# Fitting a minibinder to the TipAS domain

A lone tryptophan sits in a loop of our target, a TipAS antibiotic-recognition domain-containing protein from Actinomycetota. Together with several helical phenylalanines, it forms an aromatic surface that meets the third strand of an 80-residue minibinder.

Target sequence: MHETTFIPGSHYNASYTAEQTNHFTQVFSEITQRMISALGEGLSPGSEPVQEAVRDHYEFVRQFWTPDRETYKSLAMNYILPTELNQHYEGQATGLGQYIYNAVCVFADENL

Starting binder: MLKEDLKELREILKPYKRAYIIEYNNSDYIYAEASEKDLKKIVKILKAYLVFPLAPNFYSVGFRFKGRFYQVVVKVYEEQ

That tryptophan is W65, and binder residues L50 and F52 rest against it. Other binder strands cover the target's stretch from M77 to L85.

Each step makes one or two replacements in the reference, meaning the best design so far. All structures and effects here are computed predictions, plausible but untested by experiment.

## 1. G62R

Binder G62, on strand 4, has no lasting contact with the target. With arginine there, predicted binding is much stronger, and this design becomes the reference. R62 only grazes target W65 and L75, while elsewhere binder R18 gains a salt bridge to target E84 and binder P56 meets target F28. The gain may reflect a resettling of the whole interface.

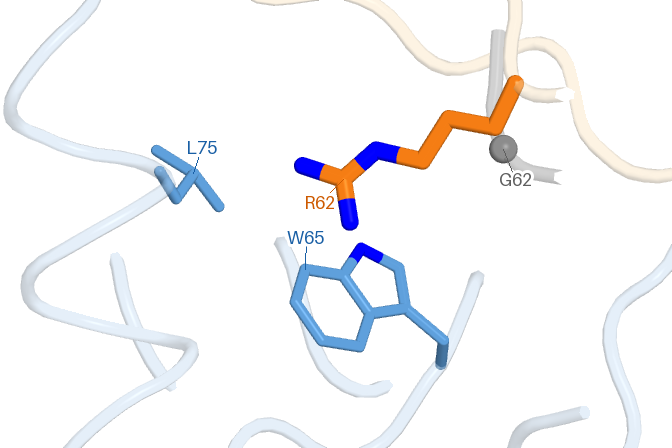
G62R beside target W65 and L75, with the old residue gray, the new one orange and the target blue. Throughout, dashed lines are the polar contacts of just the one model drawn; the text counts only contacts that most of the models share.

## 2. Y24L and P53M

Binder Y24, on strand 1, lies against target M77 and L81, while P53, on strand 3, nestles among target F24, F28, F60 and F64. The pair brings a large predicted loss. The leucine keeps only L81, and the methionine only F24 and F28. Poorer hydrophobic packing at either site could be responsible.

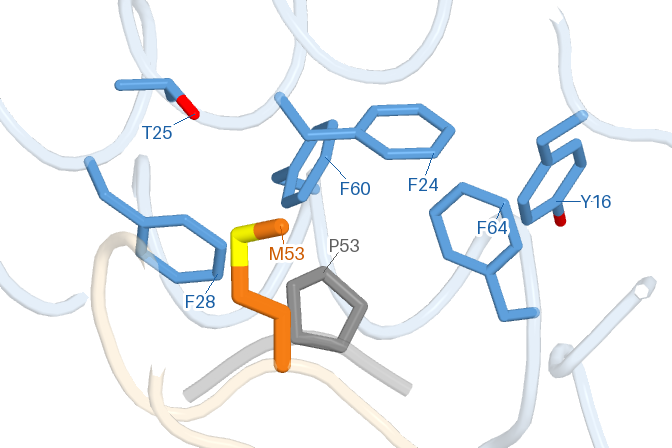
P53M among target F24, F28, F60 and F64.

## 3. P53I and Y59F

Isoleucine replaces the proline in the phenylalanine cluster, and binder Y59, which meets target Y16 from strand 4, loses its hydroxyl. The design is predicted to bind far more weakly. I53 holds only target F24 and F60, F59 shifts to target Y12, and binder V51 loses its backbone hydrogen bond to Y16. Either replacement might have nudged strand 3 out of position.

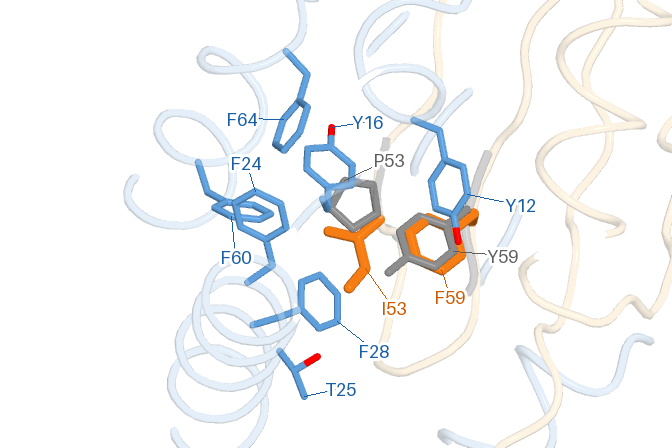
P53I and Y59F with target Y12, Y16, F24 and F60.

## 4. E36R

On the binder's second helix, E36 just brushes target Y16. Reversing its charge leaves predicted binding about the same, so the reference stands. R36 only skims target A14 and T21, suggesting that this position is too peripheral for charge to matter much.

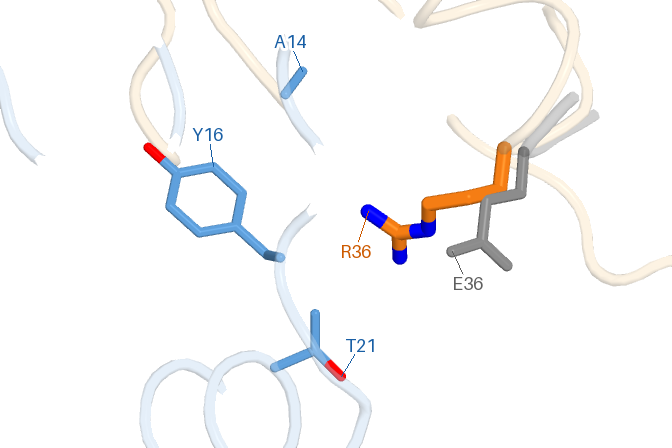
E36R near target A14, Y16 and T21.

## 5. F52V

Binder F52, on strand 3, presses its ring against target F64, W65 and L75. Valine makes essentially no predicted difference and is not kept. V52 retains only W65, but hydrogen bonds appear from binder Y20 to the backbone of target P82 and from the backbone of binder L54 to target Y89. These may compensate, or the large ring may be dispensable.

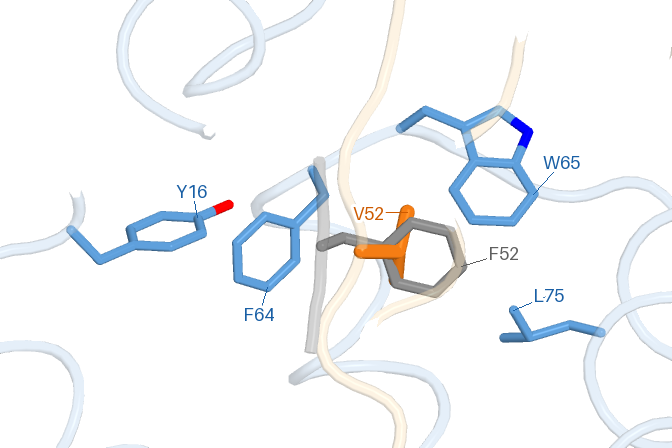
F52V beside target F64, W65 and L75.

## 6. A55L and Y59Q

Binder A55, on strand 3, touches target Y89, and Y59 leans on target Y16. Predicted binding is much weaker with both replaced. L55 spreads onto target L85 and H88, Q59 hardly reaches Y16, and the salt bridge from binder R18 disappears. Crowding at 55 and the missing ring at 59 are both plausible causes.

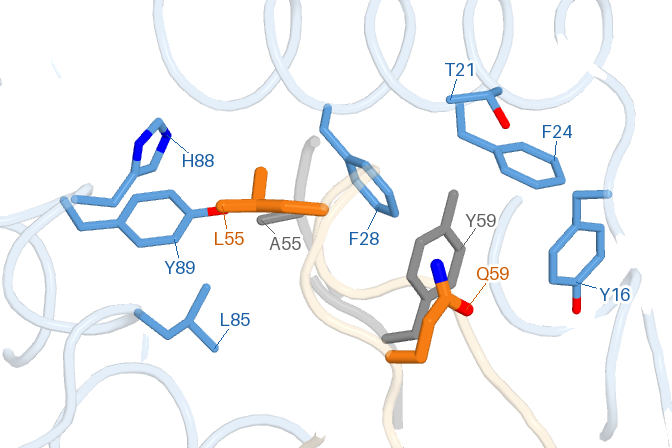
A55L and Y59Q with target Y16, L85, H88 and Y89.

## 7. Y20R

Binder Y20, on strand 1, makes no consistent target contact. Arginine gives a predicted gain and joins R62 in the reference. It lightly touches target P82 and T83, and binder F52 picks up target V61. A positive charge near the target's acidic E84 probably helps, although R20 shows no salt bridge at this stage.

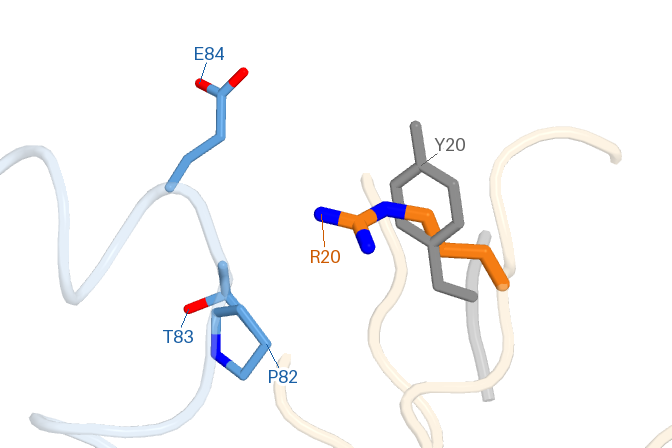
Y20R near target P82, T83 and E84.

## 8. V43M and L54F

Binder V43, on helix 2, touches target N13. On strand 3, L54 fits against target L75, N78 and L85, with a backbone hydrogen bond to Y79. Enlarging both produces a large predicted loss.

Both actually reach more of the target: M43 adds Y12 and A14, and F54 adds packing with Y79 and a backbone hydrogen bond to H57. However, binder L50 leaves target F64, P53 leaves target F60, and Q71 loses its hydrogen bond to target N78. Extra bulk at either position may pry these pairs apart.

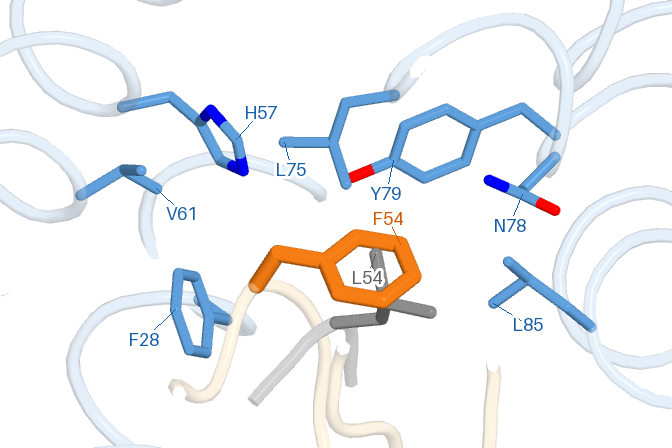
L54F among target H57, L75, N78, Y79 and L85.

## 9. F52Y and R62F

Binder F52 now contacts target V61, F64, W65 and L75, and binder R62 lies against W65. With both changed, predicted binding is weaker. Y52 adds target F60 and a hydrogen bond to H57, while F62 stays on W65. The contacts offer little explanation, though burying a hydroxyl or removing the charge could carry a cost.

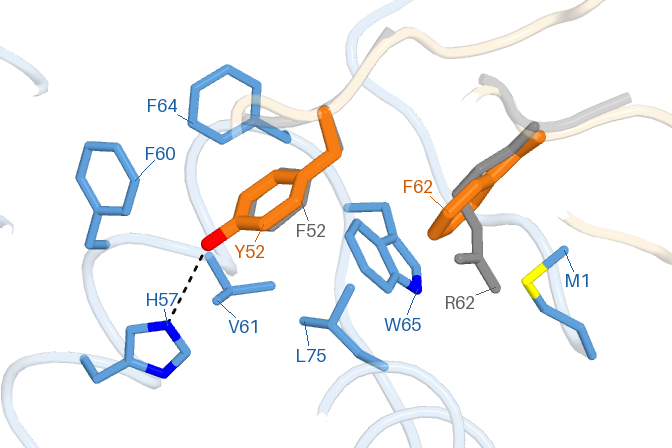
F52Y and R62F with target H57, F60, F64 and W65.

## 10. L50H and Y59R

Binder L50, on strand 3, covers target F64 and W65, while Y59 covers target Y16. This variant is predicted to bind more weakly. H50 keeps the same partners, but R59 only grazes target Y16 and T21. Both replacements put more polar groups against aromatic rings, and either could account for the loss.

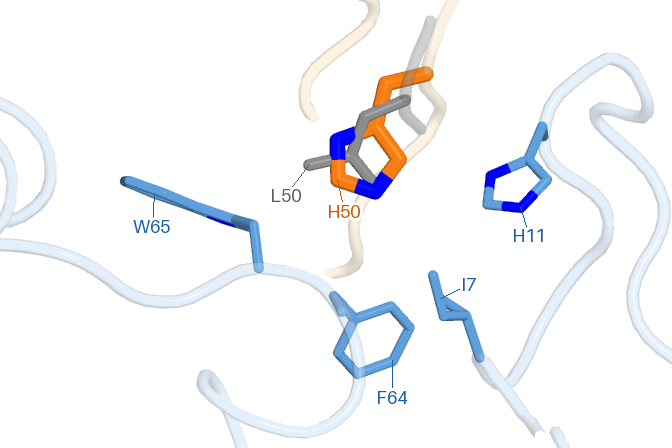
L50H beside target I7, H11, F64 and W65.

## 11. Y70A

Binder Y70, on strand 5, has no regular partner on the target. Trimming it to alanine leaves predicted binding essentially unchanged, and the reference keeps tyrosine. A70 is also out of contact, which likely explains the tolerance. New polar links from binder R20 and Y31 to target E84 bring no evident net benefit.

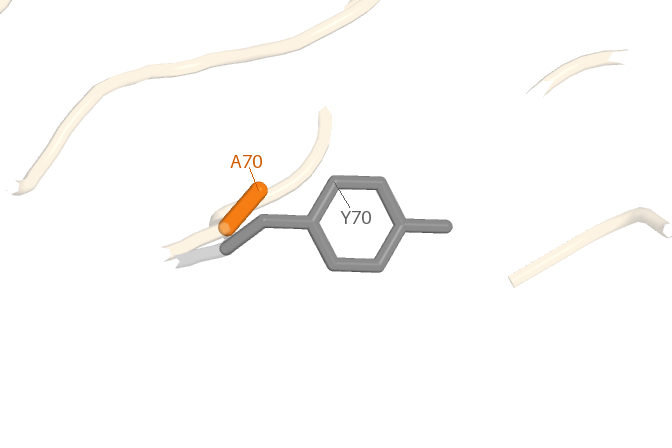
Y70A, with no target residue close enough to draw.

## 12. F58Q

From strand 4, binder F58 spans target E84, L85 and H88. Glutamine causes a large predicted loss. Q58 holds on to L85 alone, and the other contacts are unchanged. A broad, nonpolar ring seems to cover this helical surface in a way that a flexible amide cannot.

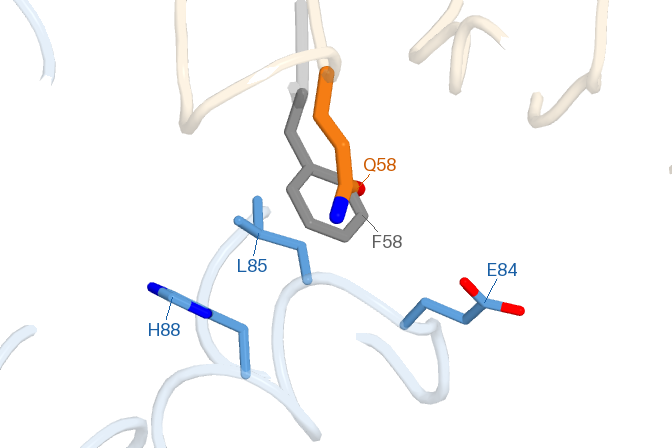
F58Q against target E84, L85 and H88.

## 13. F52P

Proline takes the place of the binder ring that touches target V61, F64, W65 and L75. Predicted binding is far weaker. P52 sits by target F24, F28 and F64, the usual partners of P53, and binder L50 loses target F64 and W65. Since valine is tolerated, the likely problem is proline's constrained backbone and missing amide hydrogen, which suit a strand poorly.

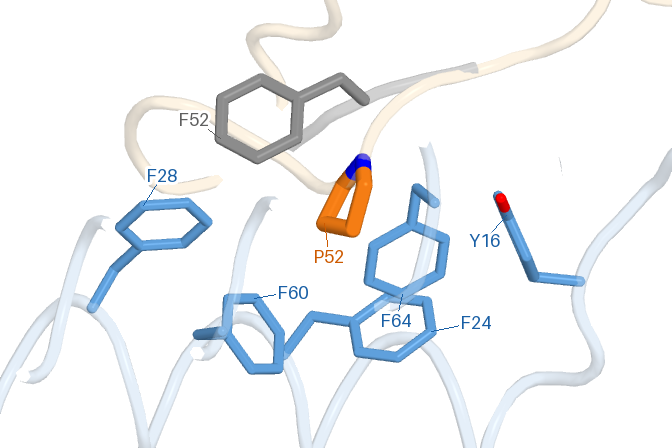
F52P near target F24, F28 and F64, with the old binder overlaid on the new pose.

## 14. P53L

Here binder P53, seated among target F24, F28, F60 and F64, is replaced alone. The design is predicted to bind much more weakly. L53 reaches only F24 and F28, and the backbone hydrogen bond from binder V51 to target Y16 is lost. As methionine and isoleucine also miss part of the cluster, proline's compact ring probably supplies a shape that hydrophobicity alone cannot.

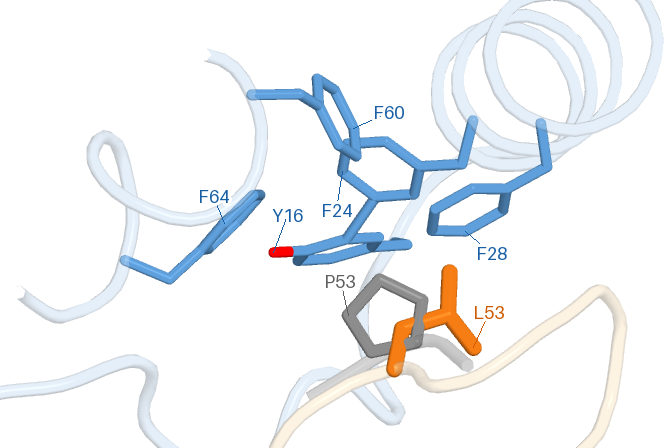
P53L with target Y16, F24, F28, F60 and F64.

## 15. L39F and R68K

Binder L39, on helix 2, rests on target A14, while R68, on strand 5, has no stable target contact. The pair is predicted to bind more tightly, and both replacements enter the reference. F39 still rests on A14 and K68 remains unengaged. The ring may cover the alanine better, but the contacts neither explain the gain nor show which replacement provides it.

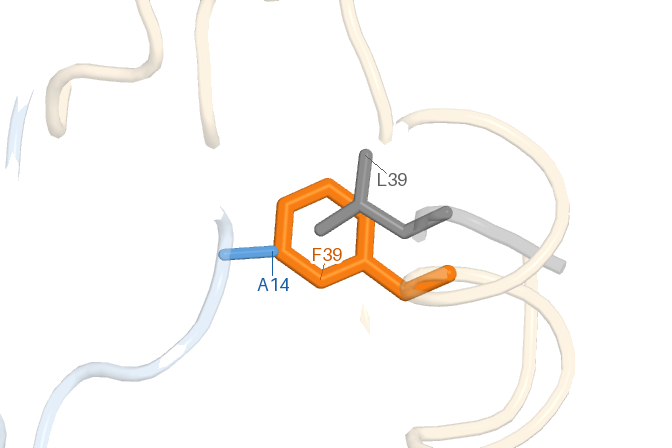
L39F beside target A14.

## 16. F52I and P56F

Binder F52 now meets target F64, W65 and L75, and P56, in the loop after strand 3, meets target T25 and F28. A large predicted loss follows. The isoleucine gives up F64, the phenylalanine gives up F28, and binder R62 comes away from W65. Valine's tolerance at 52 casts suspicion on P56F, but this step cannot separate the two.

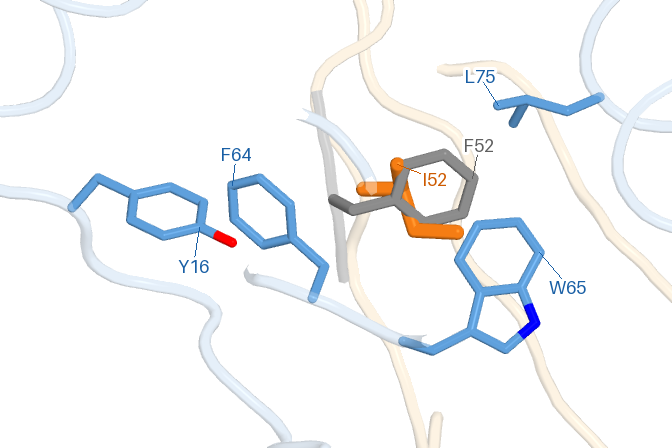
F52I beside target F64, W65 and L75.

## 17. P56F

This step changes only the loop proline that lies against target T25 and F28. Predicted binding is again much weaker, so P56F could suffice to explain the previous loss. F56 scarcely reaches T25, and binder F39 parts from target A14. Proline likely holds the turn in a shape that fits the target helix.

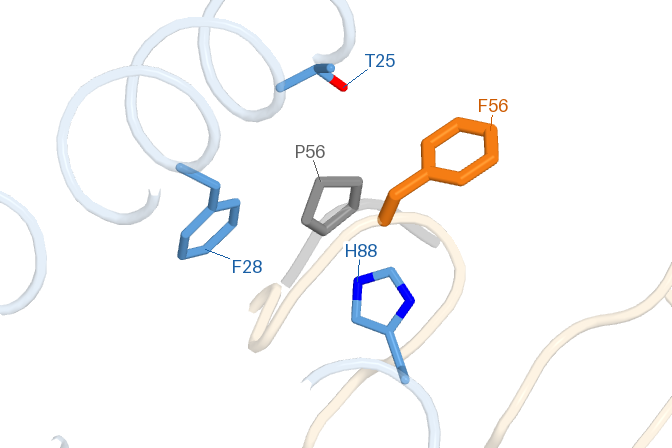
P56F near target T25, F28 and H88.

## 18. Y29I

Binder Y29, on strand 2, leans against target L81. Isoleucine brings a predicted loss. It still touches L81, but binder R20 loses a hydrogen bond to the backbone of target P82, and binder Y24 trades target I80 for P82. The tyrosine may help position its neighbors along this edge.

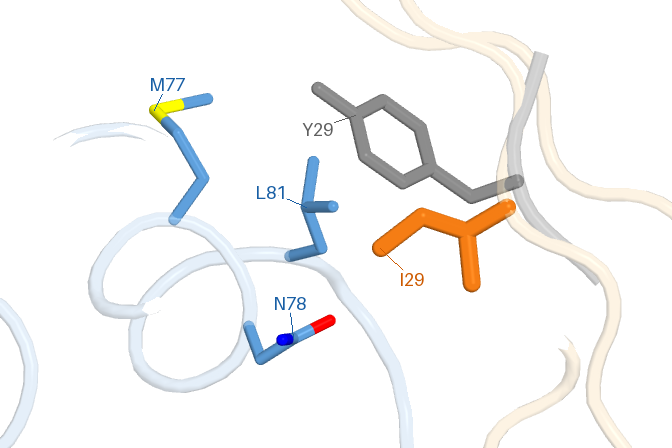
Y29I with target M77, N78 and L81.

## What the predictions favor

The best design comes from step 15. It carries Y20R, L39F, G62R and R68K, and is predicted to bind much more tightly than the starting binder, with a confidently modelled interface.

Final binder: MLKEDLKELREILKPYKRARIIEYNNSDYIYAEASEKDFKKIVKILKAYLVFPLAPNFYSVRFRFKGKFYQVVVKVYEEQ

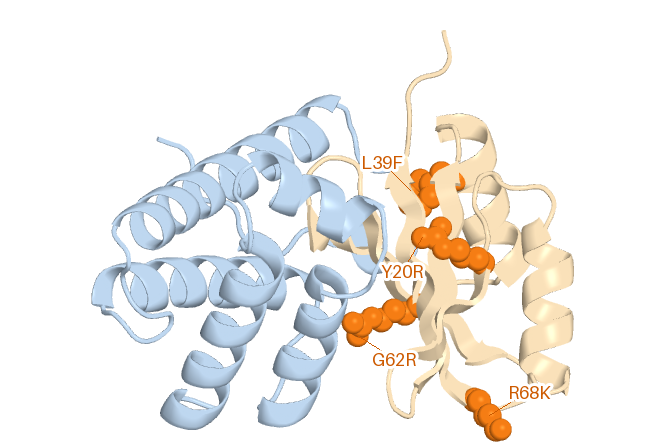
The final complex, with the target pale blue, the binder pale orange and side chains that differ from the start as orange spheres.

The predictions favor a closely fitted hydrophobic core: binder P53 in the target's phenylalanine cluster, P56 against target T25 and F28, and an aromatic F58 across target E84, L85 and H88. Backbone hydrogen bonds from binder V51 and L54 to target Y16 and Y79 flank P53. Position 52 accepts phenylalanine or valine. Leucines at 50 and 54, a small residue at 55 and tyrosine at 59 look worth keeping, though these are only tested in paired replacements.

Around that core, the predictions favor arginine at 62 beside target W65, arginine at 20 near target P82 and E84, where it ends up forming a salt bridge, and tyrosine at 29 against target L81. F39 and K68 are supported only as a pair. They argue against proline at 52, larger side chains in place of the prolines at 53 and 56, and trading the ring at 58 for a polar amide. Added bulk deserves caution whenever its new contacts come at the expense of its neighbors' fit.